Researcher: The target is the CRISPR-associated endoribonuclease Cas2 from Planctomycetota.

Target sequence: MSRYVAAYDIARNSRRDRVARILREYGRRVQRSVFEIDIDPEDLNDLQLRIGSLLARDDRFDFFPIDVRFPQRRLSWQRNPLVDSCVIVIG

Starting nanobody, numbered sequentially: QVQLVESGGGLVQAGGSLRLSCAASGISSSIARMAWYRQDPGKQRALVARITSRSYIRYDDSVKGRFTISRDNAKNTVHLQMNSLKPEDTAVYYCNAATEYTDDEYWGQGTQVTVSS

The two are predicted to dock like this:
Amino acid sequence: MSRYVAAYDIARNSRRDRVARILREYGRRVQRSVFEIDIDPEDLNDLQLRIGSLLARDDRFDFFPIDVRFPQRRLSWQRNPLVDSCVIVIG
Amino acid sequence: QVQLVESGGGLVQAGGSLRLSCAASGISSSIARMAWYRQDPGKQRALVARITSRSYIRYDDSVKGRFTISRDNAKNTVHLQMNSLKPEDTAVYYCNAATEYTDDEYWGQGTQVTVSS
């Protein structure tokens, strides 16, 4: 298992920015306080320690494993902006 | 203006080798990671190899032991040494970079790798 959703609720801007900076090494932001990351198990313990050292008592942080076998099954709420701007079709 | 320029793709016989290079220019800020992705027709881009600013490396299982990612820290350049190439490695390969302090992410134009039987 090598992909996770990292979701957090961190009040202080400086801690939140530090957490995001770490997560950008492994993935990308998908929502305001949510990243998707890829990480090998041998690096996961170090990541957990780096994040944990930044959290205050009232902060929340979770990793949720993602099943990567069917990536096309990901569902997103997204309007179809390309329908409204179908100016160039490449294919 | 950040620009990623890929090179080193081409046609090679099965069992052969290629070395992809990606040079990032116009970067005034720290890079969190550089990576290589591949895209097969009709599919989403898939991570092949990644190296972080702290030199943590991830490979897709299908390329472990055959491909090696490396980064020249002084030049903001990433390389992918592709050995023991197989026909199933045929794809467009894209260079990718993410910045440390913003959500900016950059992609190269892609380079075709074709491995013939």
């Amino acid at each position: 298992m090598s992909r996770y959703v990292a979701a957090y609720d961190i009040a202080r801007n400086s801690r939140r920015d530090r957490v995001a900076r770490i997560l950008r090494e492994y993935g990308r932001r998908v929502q305001r306080s949510v990243f998707e990351i890829d990480i090998d198990p041998e690096d996961l313990n170090d990541l957990q320690l780096r994040i944990g050292s930044l959290l205050a008592r009232d902060d929340r942080f979770d990793f949720f494993p993602i099943d990567v076998r069917f990536p096309q099954r990901r569902l997103s709420w997204q309007r179809n902006p390309l329908v409204d701007s179908c100016v160039i079709v490449i294919g | 203006q950040v620009q990623l320029v890929e090179s080193g793709g081409g046609l090679v016989q099965a069992g052969g080798s290629l070395r992809l290079s990606c040079a990032a220019s116009g970067i005034s800020s720290s890079i969190a990671r550089m990576a290589w992705y591949r895209q097969d027709p009709g599919k989403q881009r898939a991570l092949v190899a990644r190296i972080t600013s702290r030199s943590y490396i991830r490979y897709d299982d299908s390329v472990k032991g055959r491909f090696t990612i490396s980064r020249d820290n002084a030049k903001n350049t990433v390389h992918l040494q592709m050995n023991s190439l197989k026909p199933e490695d045929t794809a467009v390969y894209y260079c990718n970079a993410a910045t440390e302090y913003t959500d900016d992410e950059y992609w190269g134009q892609g380079t075709q790798v074709t491995v013939s039987s």

Modeller: All structures and binding effects here are computed predictions, not measurements.

Researcher: What happens when the nanobody takes p.Ile57Val in CDR2 and p.Thr102Ile in CDR3?

Modeller: The predicted effect is strongly negative, and no reliable pose emerges. Ile57 has no stable target contact, while Thr102 hydrogen-bonds through its backbone to the target's Arg24. Isoleucine might disturb that loop, but the substitutions aren't tested separately.

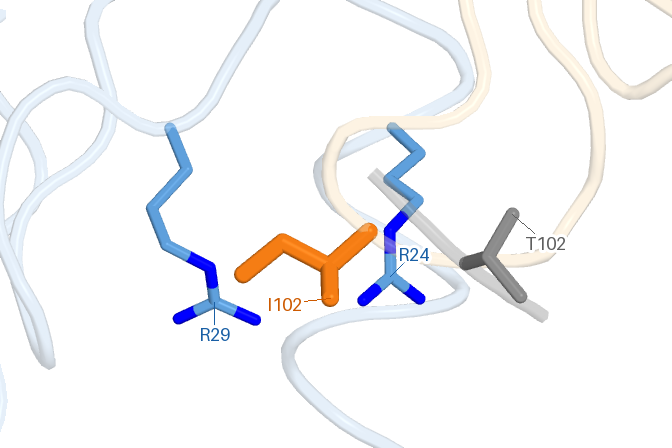
p.Thr102Ile overlaid on the earlier pose near Arg24 and Arg29, with the old side chain gray, the new orange and target residues blue. The close-ups each come from a single predicted structure, whose polar contacts are dashed; the text counts only contacts that most of the models share.

Researcher: And p.Glu100Trp, in CDR3?

Modeller: This mutant underperforms badly in silico. Glu100 lies against the target's Arg21 and makes a backbone hydrogen bond to Arg24. With tryptophan, no convincing complex forms, perhaps because a bulky, neutral ring suits this basic helix poorly.

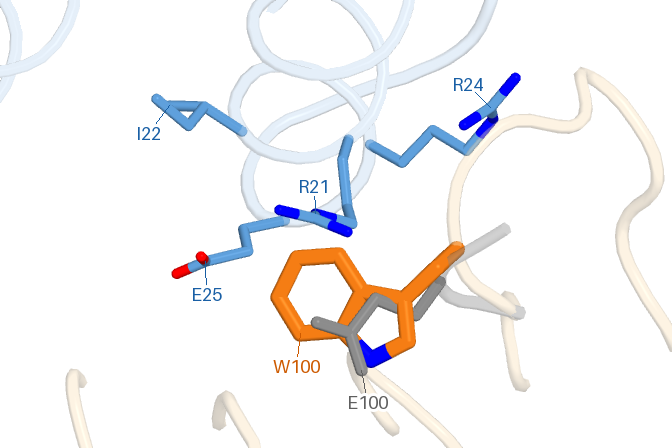
p.Glu100Trp overlaid on the earlier pose near target Arg21 and Arg24.

Researcher: Further along CDR3, what about p.Glu105Ser?

Modeller: The predicted effect is negative. Glu105 forms a salt bridge with the target's Arg28, which short, uncharged serine cannot replace. The nanobody's framework Tyr37 also loses its hydrogen bond to that arginine.

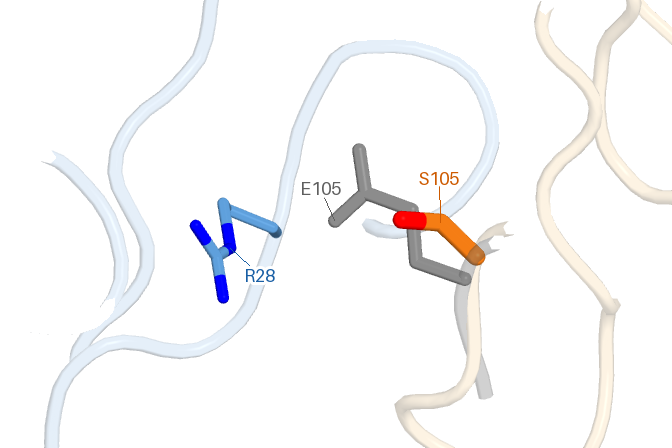
p.Glu105Ser with target Arg28.

Researcher: How does p.Ala32Tyr in CDR1 fare with p.Asp103Tyr in CDR3?

Modeller: The pair underperforms by a wide margin in silico. Ala32 rests against the target's Arg24, and Asp103 forms salt bridges with Arg24 and Arg29. The tyrosines add bulk and remove a charge, and the placement becomes uncertain. Either could be responsible.

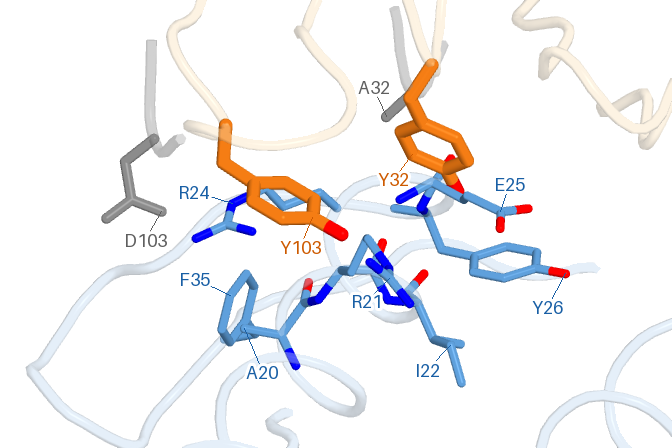
p.Ala32Tyr and p.Asp103Tyr overlaid on the earlier pose near target Arg21, Arg24 and Glu25.

Researcher: What about p.Ser53Thr with p.Tyr56Met, both in CDR2?

Modeller: The predicted effect is neutral. Neither residue at 53 holds a target contact. Tyr56 only grazes the target's Tyr26 and Asp46, and methionine similarly brushes Tyr26 and Asp43.

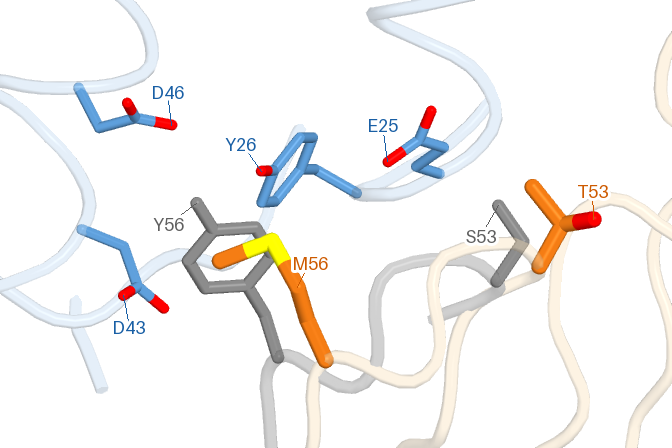
p.Ser53Thr and p.Tyr56Met near target Glu25, Tyr26, Asp43 and Asp46.

Researcher: And p.Asp103Tyr alone?

Modeller: Its predicted effect is strongly negative, with no dependable pose. Tyrosine cannot replace the carboxylate's pairing with the target's Arg24 and Arg29. This substitution suffices for a large drop, leaving the effect of Tyr32 unknown.

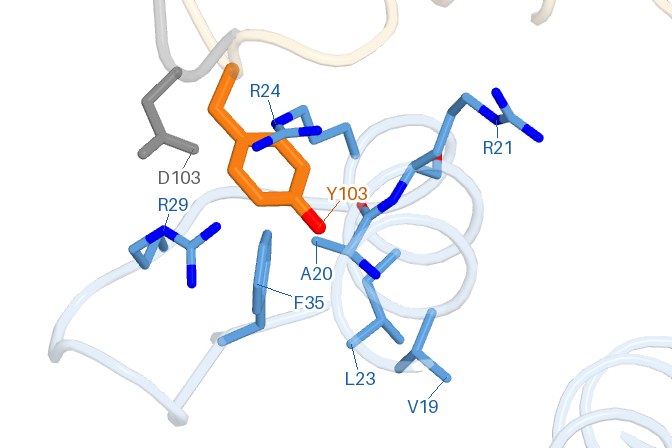
p.Asp103Tyr overlaid on the earlier pose near target Arg24 and Arg29.

Researcher: What does p.Ser53Ala do?

Modeller: It performs about equally in silico. Alanine just brushes the target's Glu25, so the serine hydroxyl seems dispensable. The starting design remains the running best.

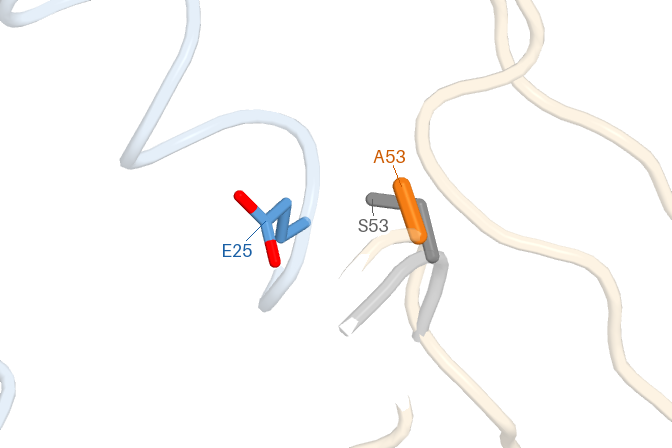
p.Ser53Ala beside target Glu25.

Researcher: Next door in CDR2, p.Thr52Ser?

Modeller: This mutant outperforms the start in silico and becomes the running best. Threonine packs against the target's Glu25, whereas serine both packs and hydrogen-bonds there. The nanobody's Tyr56 also settles against target Tyr26. Removing the methyl may allow this small adjustment.

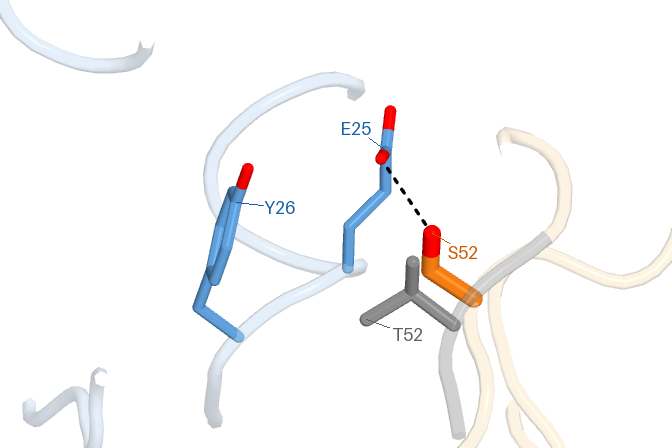
p.Thr52Ser with target Glu25 and Tyr26.

Researcher: On that background, p.Thr99Asp in CDR3?

Modeller: The predicted effect is neutral, so it isn't kept. Both residues merely skim the target's Arg24, and the added charge finds no salt bridge. The nanobody's Ser52 loses its hydrogen bond to Glu25 without evident cost.

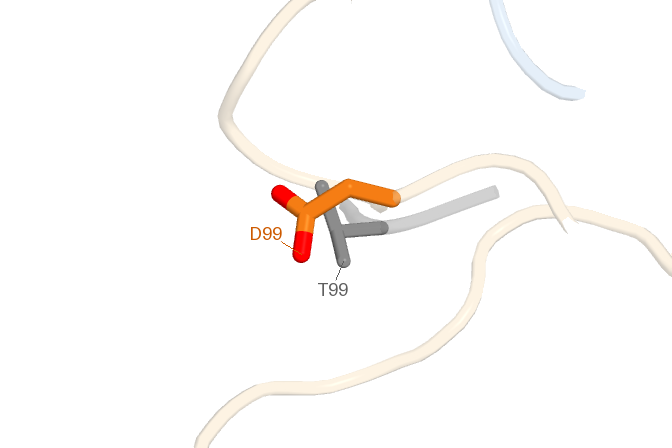
p.Thr99Asp, with no target residue close enough to draw.

Researcher: What about p.Tyr56Glu?

Modeller: It underperforms in silico. In the running best, Tyr56 packs against the target's Tyr26 and Asp43 and hydrogen-bonds to Asp46. Glutamate gives that up and sits near the target's Glu25, where repulsion is likely. The nanobody's Ser52 also loses hold of Glu25, and new contacts from framework Gln44 apparently don't compensate.

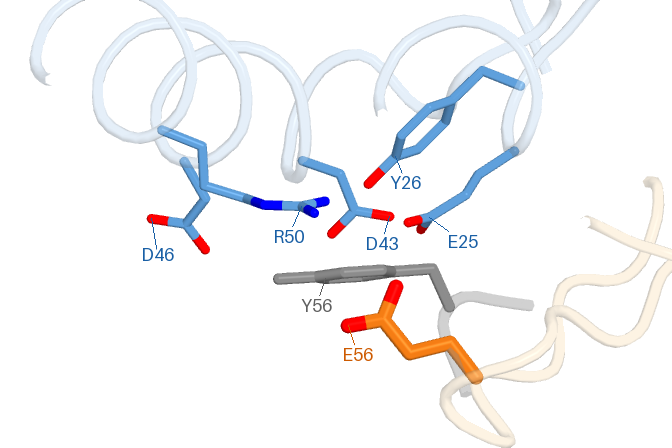
p.Tyr56Glu among target Glu25, Tyr26, Asp43 and Asp46.

Researcher: And p.Arg54Lys in CDR2 together with p.Asp103Gly?

Modeller: The predicted effect is heavily negative, with no trustworthy pose. Arg54 lies against the target's Glu25 and Arg50, and lysine preserves its charge. Glycine removes the carboxylate that pairs with target Arg24 and Arg29. Given the Tyr103 result, that is the likelier cause, though it isn't isolated.

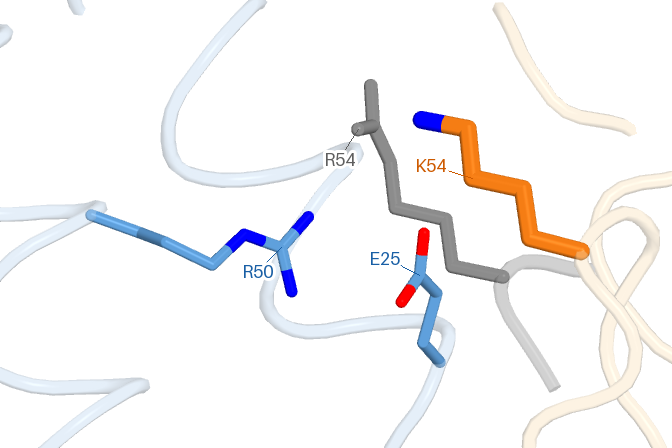
p.Arg54Lys near target Glu25 and Arg50.

Researcher: How does p.Arg54Gln fare?

Modeller: It ties with the running best in silico. Glutamine still packs against the target's Glu25, but gives up both the packing and the like-charge proximity with target Arg50. Those changes may cancel.

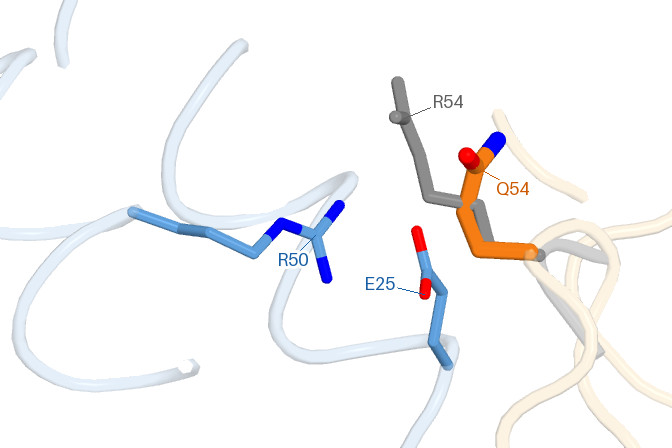
p.Arg54Gln with target Glu25 and Arg50.

Researcher: What about the nanobody's own position 50 in CDR2, with p.Arg50Met?

Modeller: The predicted effect is again neutral. Arginine hydrogen-bonds to the target backbone at Glu25, Tyr26 and Asp38, while methionine simply packs against Tyr26 and Asp38. The nanobody's Ser52 and Tyr56 lose hydrogen bonds too, so packing may be making up the difference. Arginine stays.

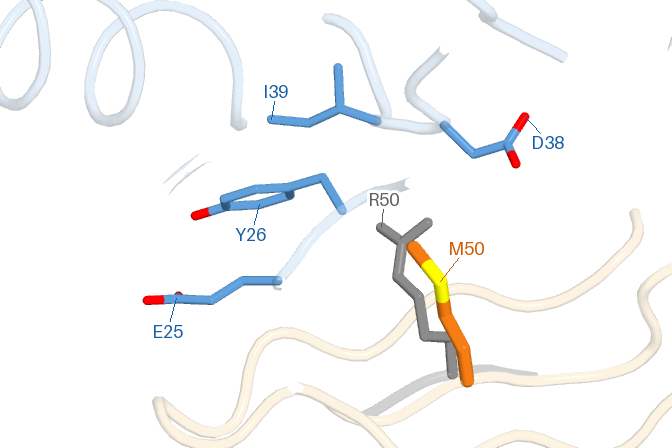
p.Arg50Met with target Glu25, Tyr26 and Asp38.

Researcher: And p.Arg33Gln in CDR1 with p.Arg54Lys?

Modeller: This mutant greatly underperforms in silico. Arg33 hydrogen-bonds to the target backbone at Arg24 and Gly27 and packs against Glu25; the shorter glutamine keeps only the Arg24 bond. Lys54 packs against target Glu25 and Tyr26, while the nanobody's Arg50 loses Tyr26 and Asp38. Arg33 may anchor this region, but lysine could share the blame.

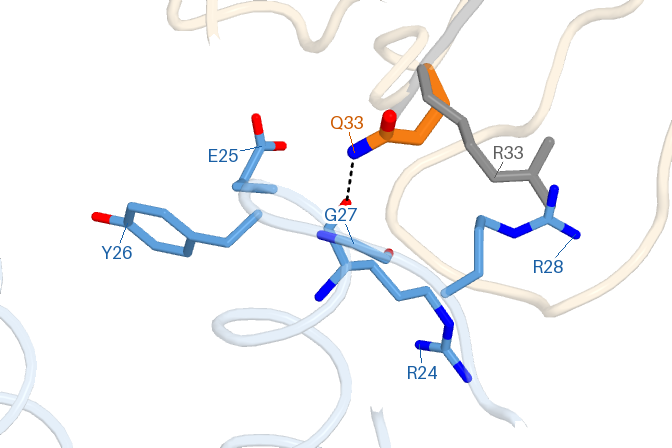
p.Arg33Gln near target Arg24, Glu25 and Gly27, with the old binder overlaid on the new pose.

Researcher: What comes of p.Arg58Lys in CDR2 with p.Thr99Asn?

Modeller: The predicted effect is positive, making this the running best. In the preceding design, Arg58 only packs against the target's Met1 and Asp38, whereas lysine forms salt bridges with Asp38 and Asp40. Asn99, like threonine, hardly reaches target Arg24. The contacts point to lysine, although no mutant separates the two.

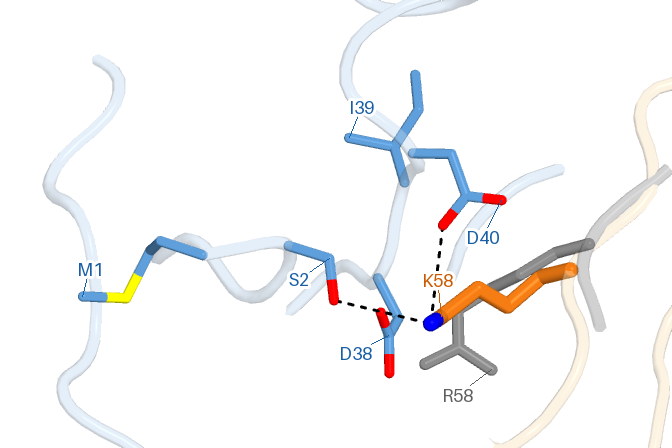
p.Arg58Lys with target Met1, Asp38 and Asp40.

Researcher: With those in place, what about the reversion p.Ser52Thr?

Modeller: It outperforms the running best in silico and replaces it. Threonine trades serine's hydrogen bond to the target's Glu25 for packing against both Glu25 and Tyr26. The nanobody's Ala32 gains packing on Glu25, and Lys58 on Asp40. Since serine wins earlier, the preference may depend on the surrounding residues; the contacts don't fully explain the reversal.

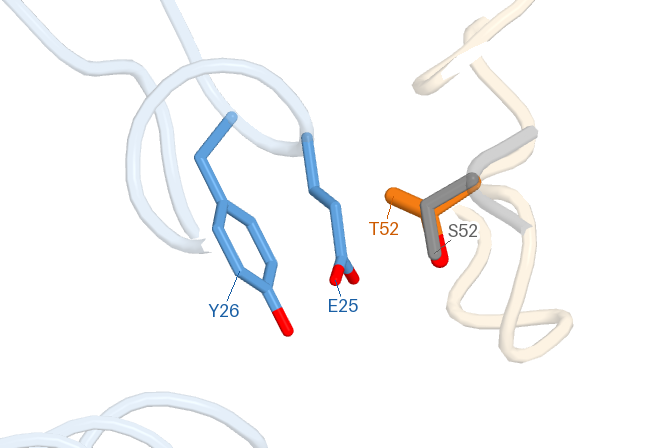
p.Ser52Thr with target Glu25 and Tyr26.

Researcher: And p.Thr52Ser with p.Arg54Asp?

Modeller: The predicted effect is negative. Serine loses the packing on target Tyr26 without regaining its hydrogen bond. Aspartate leaves the target's Glu25 and scarcely reaches its Arg50, despite their opposite charges. The nanobody's Ala32 loses its packing, and Tyr56 its bond to Asp46. Serine alone already does worse on this background, so aspartate's share is unclear.

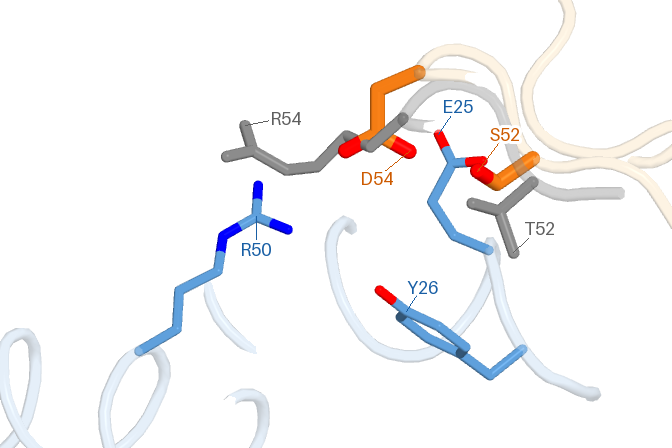
p.Thr52Ser and p.Arg54Asp near target Glu25, Tyr26 and Arg50.

Researcher: Which design is best overall?

Modeller: The one carrying p.Arg58Lys and p.Thr99Asn, with threonine restored at 52. It far outperforms the start in silico, and its interface is predicted with confidence.

Final sequence: QVQLVESGGGLVQAGGSLRLSCAASGISSSIARMAWYRQDPGKQRALVARITSRSYIKYDDSVKGRFTISRDNAKNTVHLQMNSLKPEDTAVYYCNAANEYTDDEYWGQGTQVTVSS

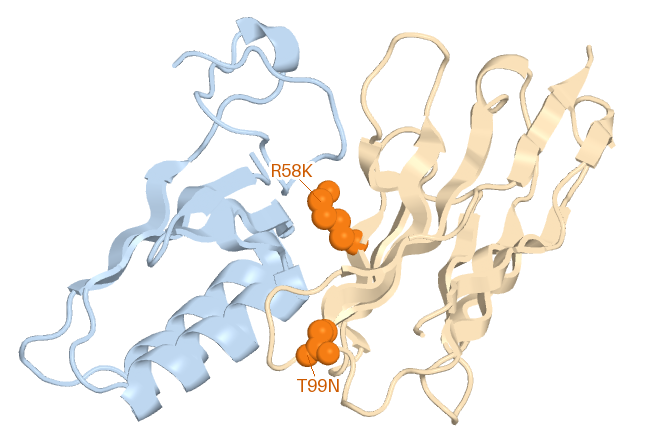
The final complex, with the target pale blue, the binder pale orange and side chains that differ from the start as orange spheres.

Researcher: What does this target want from a binder?

Modeller: The predictions favor acidic CDR3 residues against the target's arginines: Glu100 by Arg21, Asp103 with Arg24 and Arg29, and Glu105 with Arg28. They also favor keeping the nanobody's Arg33, whose long side chain reaches the target backbone, and probably Ala32 and Thr102, although none of these is changed alone.

CDR2 faces a more acidic surface. There the predictions favor Lys58 by the target's Asp38 and Asp40, Tyr56 against Tyr26 and Asp46, and a small hydroxyl-bearing residue at 52, preferably threonine in the final background. Nanobody positions 50, 53, 54 and 99 tolerate some variation. The changes to avoid are bulky aromatics at 100 or 103, losing the acid at 105, and adding one at 56.